Researcher: The target is the transcription elongation factor GreA/GreB C-terminal domain-containing protein from Candidatus Collierbacteria: MINLSDILDQKIAFLEKHLQSAIFERDHSATPMESHSDKSRQLAEQMIDSLNDEKKRLLSLKREIKNVLPVLFTLSTPVGDKQFALVPKGLGGERTGDITLVSQDSPLGQKLTGSKVGDDIDLNGSTFRILNIR

The starting antibody Fv, numbered sequentially along each chain, is: VH: QVQLQQSGAELSKPGASVKMSCKASGYTFTSHDIHWIKQRPGQGLEWIGYIDPGKGSTEYNQNFKDKATLTADKSSSTAYMELSSLTSEDSAVYYCARSKDGFDYWGQGTTLTVSS VL: DIQLTQSPSSLAVSAGDNVTMSCKSSQSLYDSVFRINWLAWYQQKPGQSPKLLIYWASNRGSGVPDRFTGSGSGTDFTLTISRVQVEDLAIYYCHQQYNSQTFGGGTKLEIK

The predicted pose of the binder on its target:
Amino acid sequence: MINLSDILDQKIAFLEKHLQSAIFERDHSATPMESHSDKSRQLAEQMIDSLNDEKKRLLSLKREIKNVLPVLFTLSTPVGDKQFALVPKGLGGERTGDITLVSQDSPLGQKLTGSKVGDDIDLNGSTFRILNIR
Amino acid sequence: QVQLQQSGAELSKPGASVKMSCKASGYTFTSHDIHWIKQRPGQGLEWIGYIDPGKGSTEYNQNFKDKATLTADKSSSTAYMELSSLTSEDSAVYYCARSKDGFDYWGQGTTLTVSS
Amino acid sequence: DIQLTQSPSSLAVSAGDNVTMSCKSSQSLYDSVFRINWLAWYQQKPGQSPKLLIYWASNRGSGVPDRFTGSGSGTDFTLTISRVQVEDLAIYYCHQQYNSQTFGGGTKLEIK
């Protein structure tokens, strides 16, 4: 069972750690005598704004995905069978155990959507067989 | 055996449109993407885009997004490319290719000449 | 955009020589999920369509003689032709499929 909420909580916690670091840099890089030309403070403030925007996005996504169970696909590949979980936008690229999360709007996600067991899908100029969907 | 048979040479005027075809045989048409590639005389290869004949989805090289339109007809196992608003820069050989592990089969090419 | 730089742009050899040509990518073509380098090599003889030689950096296409060898990983790739034959006279293109599709500028192989 893949728990998307736990994955998002881990992403939010990592982001909050970076936000605290950026706040520390803002507060310790500016002095009254340097405020007119201090690009370090300006860069830290831009980072804080970017991190806050991303945090808002992740929290919104967490509310959206409550109780979503991702569809799991198994593909035959040259290096063995690989498992992929089709997940909402914003969660792709992560792994949980041996399962790779694939966003529904990614190239692979679009190829997987609506496919059936036994279908061949073409990705990056190569063809892979769907062995299982659960 | 796998074969991609392309339509014949085209002679067109600037501003016109042309539609060329790529008929597939020897495999399940919907199982592999069809890619289109441009080659100007004496020049290298330039990717135009692909179509997934099973799902009908397409992806284009950004440079061809307003130039090329890719379609496919499952019942005839034929992929099509339409080029619009032709200029002399569109004079080239155009290839279709099947994607399986790399582009393993190529059509013979369709020569387009756009004369001013 | 991933750019592929081939070198040399041309070379001339005698039949029986071994030749090596390079394809360098502006970014890594290695896919850690599939453990594949998304790079292929094609041969184009005058007046003909390209023909697949190598896929996944080192796998020969169907019917390709074993004198054609692909190697390399990440950003640096090599095509080696051992005991070059007259019919190997062609332009050779590398091709990446990691993100979008890009061809190298080609290496023209001539016989003296």

Modeller: Every structure and binding effect here is computed rather than measured.

Researcher: What does VH G102V with VL S32P/W56F do?

Modeller: It underperforms the starting design in silico by a wide margin, and no reliable complex emerges. Originally, VH G102 forms a backbone hydrogen bond with target G125, VL S32 grazes target R95, and VL W56 rests against target P78 and hydrogen-bonds to S126. Phenylalanine cannot make that bond, and valine and proline restrict the backbone, but no single cause stands out.

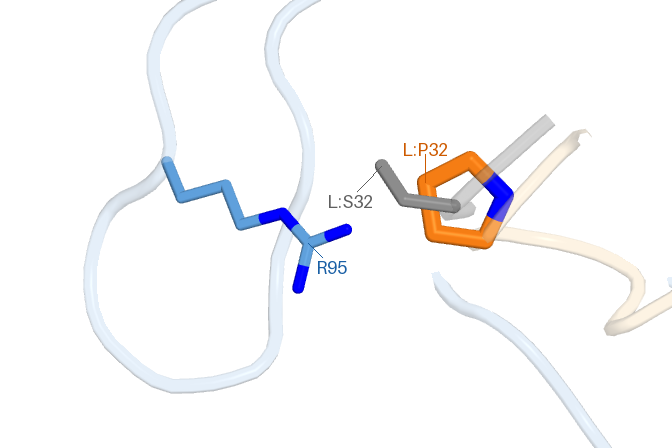
VL S32P near target R95, overlaid on the earlier pose, with old side chains gray, new ones orange and target residues blue. These views use one predicted model apiece and draw its polar contacts as dashes; the text counts only contacts that most of the models share.

Researcher: And VH S99P/D101P/D104G?

Modeller: Predicted binding is about unchanged. In CDR-H3, VH P99 trades serine's hydrogen bonds for close contact with target D122, G125 and S126, plus a backbone bond to T127. VH P101 loses aspartate's bonds to target G125 and S126, while VH 104 stays uninvolved. Gains and losses may cancel, and the starting design remains the current lead.

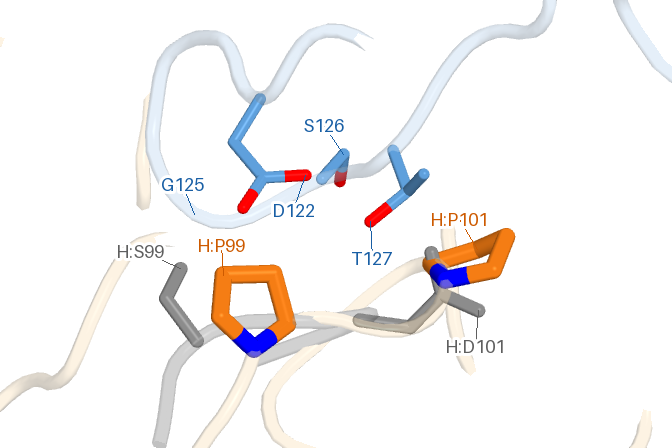
VH S99P/D101P beside target D122, G125, S126 and T127.

Researcher: How does VH D33R/K100S/D101H fare?

Modeller: This mutant underperforms in silico and docks differently. VH D33's salt bridge to target K111 goes, as do the backbone bonds from VH 100 and 101 to target T127 and G125. Instead, VH R33 pairs with target E45 and D49, while VH S100 and H101 meet target S50. The new positive charge may favor that acidic patch.

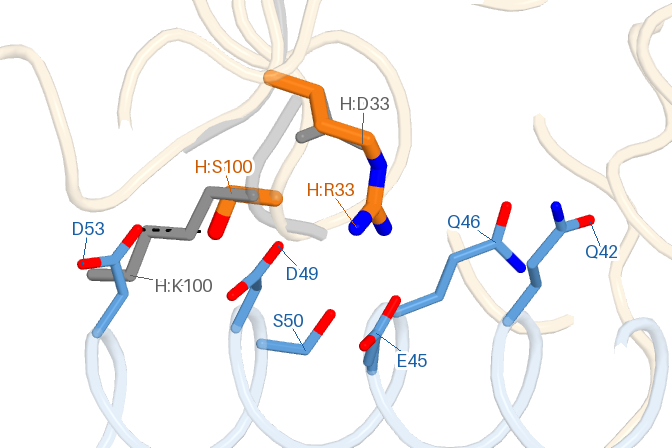
VH D33R/K100S near target E45, D49, S50 and D53, with the old binder overlaid on the new pose.

Researcher: What about VH S99P with VL F34L/R35E?

Modeller: The combination is predicted to strengthen binding and becomes the current lead. In CDR-L1, VL R35 sits near target K82, a like charge, whereas glutamate forms a salt bridge with it. VL L34 keeps phenylalanine's hydrophobic contacts with target F84 and F128 but gives up T77 and L123. VH P99 again nestles against target D122, G125 and S126. The charge reversal is a plausible contributor, though its share is not isolated.

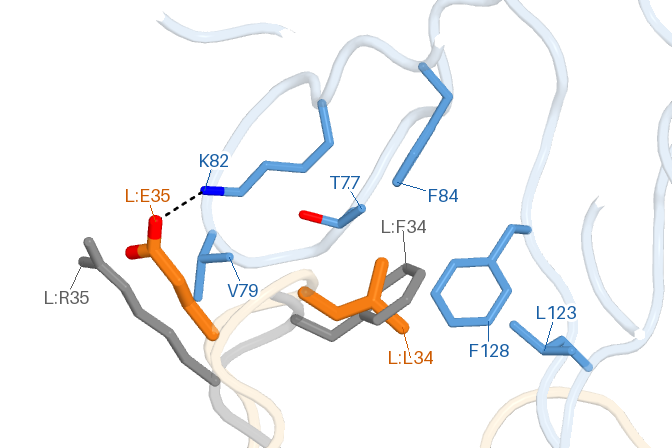
VL F34L/R35E among target T77, V79, K82, F84, L123 and F128.

Researcher: On that background, what comes of VH K100T with VL W38Y/Q97N?

Modeller: Predicted binding weakens sharply, with no dependable docking. In the current lead, VH K100 bonds backbone to backbone with target T127, VL W38 covers target N124, S126 and F128, and VL Q97 hydrogen-bonds to the backbone of target N124 and G125. A smaller ring and a shorter amide may not reach this turn.

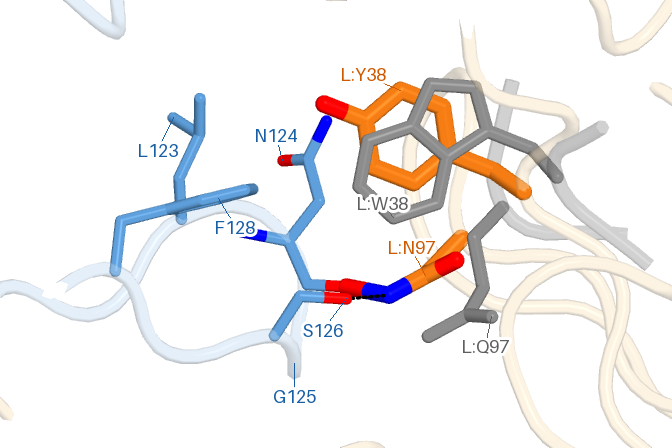
VL W38Y/Q97N around target N124, G125, S126 and F128.

Researcher: And VH H32R/D33Y/D52V?

Modeller: In silico, it underperforms badly. VH R32 turns histidine's contacts with target D120 and D122 into salt bridges. However, VH D33 and D52 both give up salt bridges to target K111. VH Y33 hydrogen-bonds to that lysine but loses the backbone bond to target D122, perhaps because the ring is too bulky here.

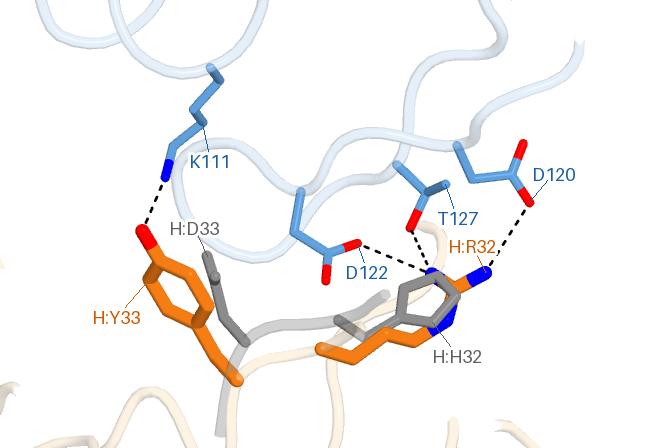
VH H32R/D33Y with target K111, D120, D122 and T127.

Researcher: What happens with VH D33N/G102S and VL W56S?

Modeller: This mutant outperforms the current lead in silico and takes its place. VH N33 keeps the backbone bond to target D122 without putting a negative charge beside it, which may outweigh the loss of the VH 33 and 52 salt bridges to target K111. VH 102 remains marginal. VL S56 gives up tryptophan's contacts with target S126 and F128 but retains P78, which VL Y55 now also meets.

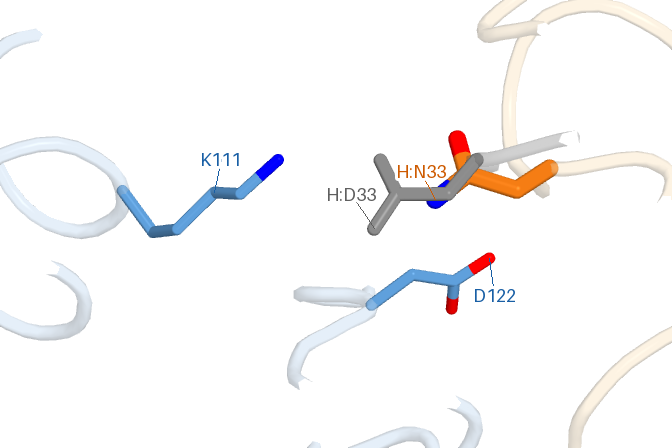
VH D33N near target K111 and D122.

Researcher: How about VH F103L with VL I36T/Y98L?

Modeller: These replacements are predicted to weaken binding. VH L103 largely loses phenylalanine's contact with target G125. VL I36 spans target P78 and V79, while the smaller, more polar threonine holds only V79. VL 98 just skims target N124 either way. Reduced nonpolar contact is a likely explanation.

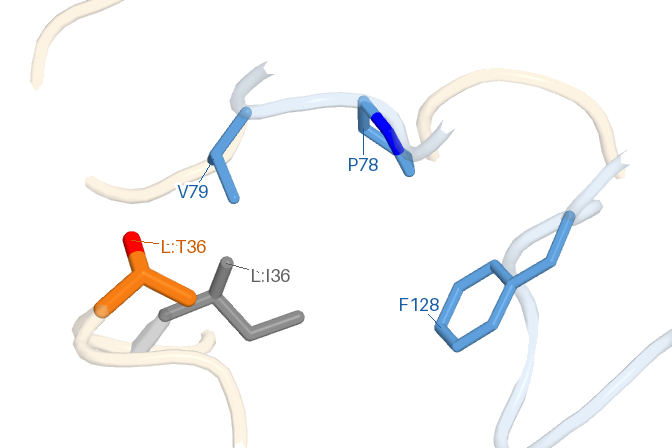
VL I36T by target P78, V79 and F128.

Researcher: And VH S31H with VL I36G/Y55F?

Modeller: It underperforms the current lead in silico. Without a side chain, VL G36 leaves target P78 and only brushes V79. VH 31 stays peripheral, and VL F55 preserves tyrosine's contact with target P78. Together with the threonine mutant, this suggests that VL 36 needs hydrophobic bulk.

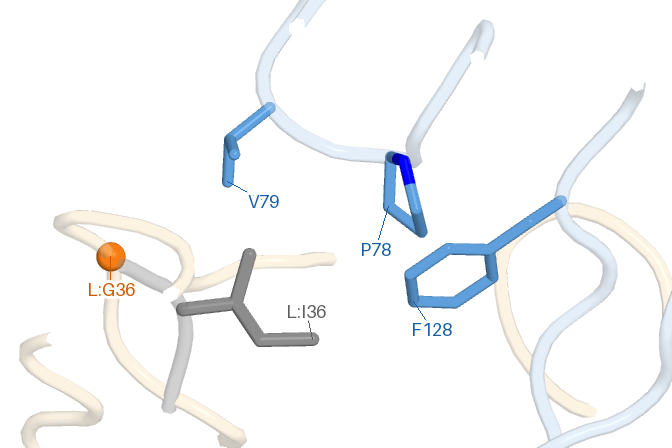
VL I36G by target P78, V79 and F128.

Researcher: What does VH N33S with VL S32L/Y55F give?

Modeller: It roughly matches the current lead in silico, so the lead stays. VH S33 keeps the backbone bond to target D122 and adds another hydrogen bond to it. VL L32 retains the bond to target R95, which uses the binder's backbone. VL F55 still touches target P78, so tyrosine's hydroxyl seems dispensable.

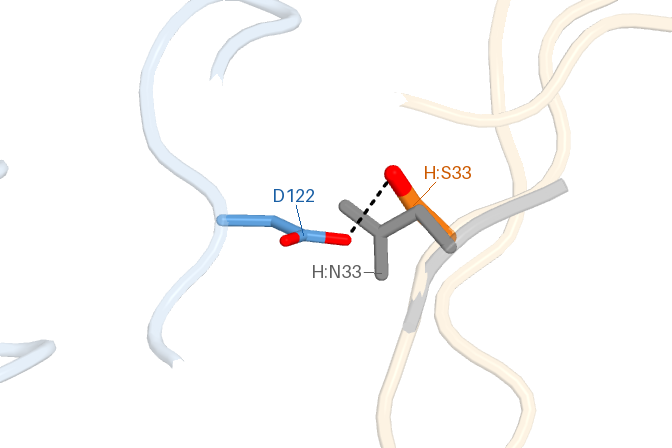
VH N33S beside target D122.

Researcher: What about VH P99H/D101L with VL Y98T?

Modeller: A large loss of binding is predicted, and the complex cannot be placed reliably. In the current lead, VH P99 fits against target D122, G125 and S126, and VH D101's backbone bonds to target S126. VL Y98 hardly reaches the target. Histidine's bulk or leucine's hydrophobicity may disturb CDR-H3, but that is conjecture.

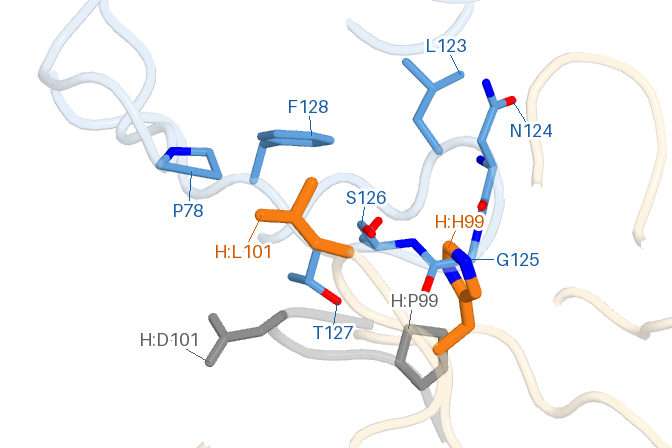
VH P99H/D101L overlaid on the earlier pose, near target N124, G125, S126 and T127.

Researcher: And VL L34N/S56N/Y98F?

Modeller: This mutant heavily underperforms in silico and shifts to another site. VL 34 leaves target F84 and F128 for L43, VL 56 loses target P78, and VL F98 makes a backbone bond to target K39. A polar amide at VL 34 probably suits the original aromatic patch poorly.

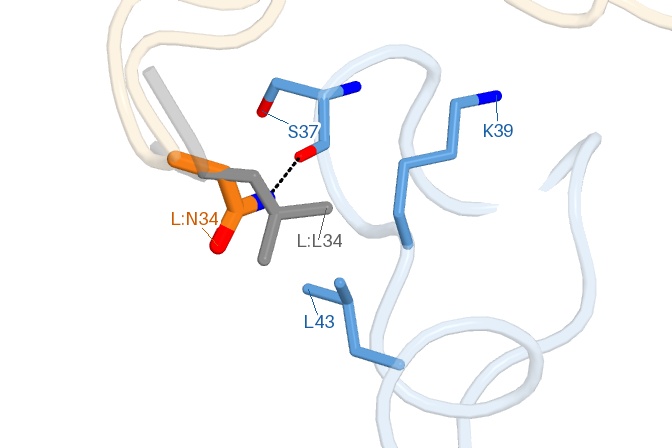
VL L34N near target S37, K39 and L43, with the old binder overlaid on the new pose.

Researcher: How does VH S31D/N33Q/F103P compare?

Modeller: Predicted binding holds about level, and the current lead is kept. VH Q33 preserves the backbone bond to target D122 and also reaches the main chain of target D122 and G125. VH P103 still touches target G125, and VH 31 remains peripheral. VH D52 regains its salt bridge to target K111, but VH H32 loses hydrogen bonds to target D120 and T127, possibly offsetting the gains.

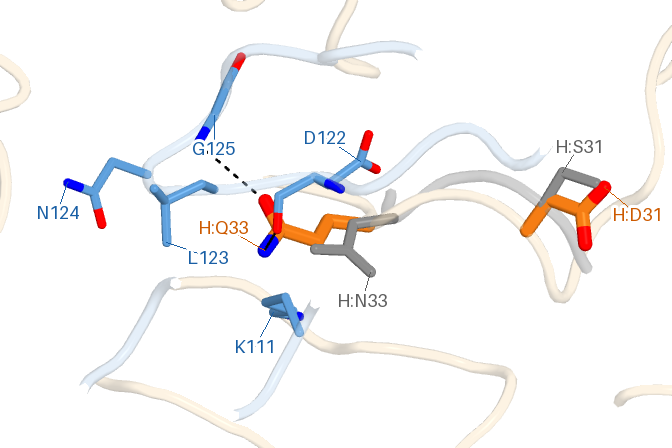
VH S31D/N33Q near target K111, D122, N124 and G125.

Researcher: And VH N33D/D101I with VL L34F?

Modeller: The set is predicted to weaken binding greatly. VH D33 puts a negative charge back beside target D122, this time without a salt bridge to K111. VH I101 keeps the backbone bond to target S126 and adds contact with P78. VL F34 extends to target T77, L108 and L123, yet VH F103, VL W38 and VL S56 lose contacts. Repulsion and a shifted fit may both contribute.

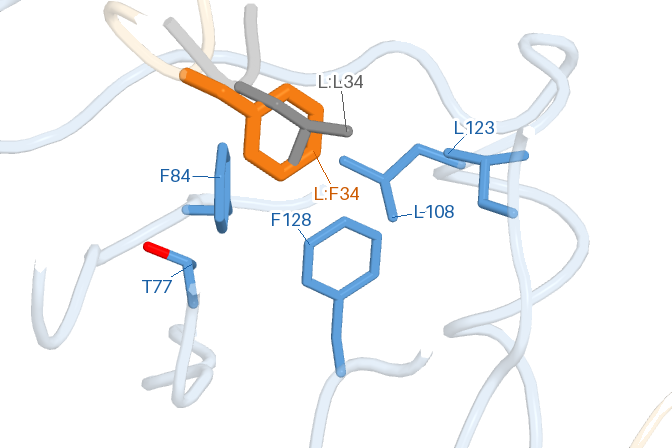
VL L34F among target T77, F84, L108, L123 and F128.

Researcher: Which design is best overall?

Modeller: The current lead, carrying VH D33N/S99P/G102S and VL F34L/R35E/W56S, far outperforms the starting design in silico and has a confidently predicted interface: VH: QVQLQQSGAELSKPGASVKMSCKASGYTFTSHNIHWIKQRPGQGLEWIGYIDPGKGSTEYNQNFKDKATLTADKSSSTAYMELSSLTSEDSAVYYCARPKDSFDYWGQGTTLTVSS VL: DIQLTQSPSSLAVSAGDNVTMSCKSSQSLYDSVLEINWLAWYQQKPGQSPKLLIYSASNRGSGVPDRFTGSGSGTDFTLTISRVQVEDLAIYYCHQQYNSQTFGGGTKLEIK

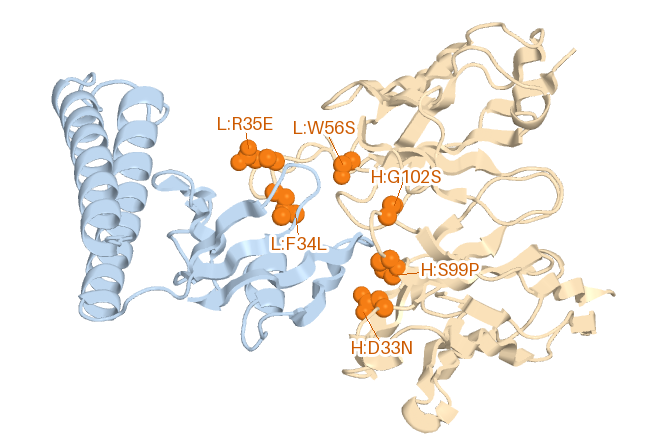
The final complex, with the target pale blue, the binder pale orange and side chains that differ from the start as orange spheres.

Researcher: What does this target want from a binder?

Modeller: The predictions favor hydrogen bonding along target D120 to T127, flanked by hydrophobic contact. That stretch is held by VH H32, a neutral polar residue at VH 33 (asparagine, serine or glutamine), a compact VH P99, the backbones of VH K100 and D101, and VL W38 and Q97. On the flank, they favor leucine at VL 34 against target F84 and F128, isoleucine at VL 36 against target P78 and V79, and glutamate at VL 35, which pairs with target K82 and R95 in the final model. A small serine suffices at VL 56.

They disfavor charged or aromatic residues at VH 33, large hydrophobic ones at VH 101, a polar VL 34, and shrinking VL 36, 38 or 97. Extra contacts alone do not ensure better predicted binding. Because every mutant combines replacements, these position-level preferences remain inferences.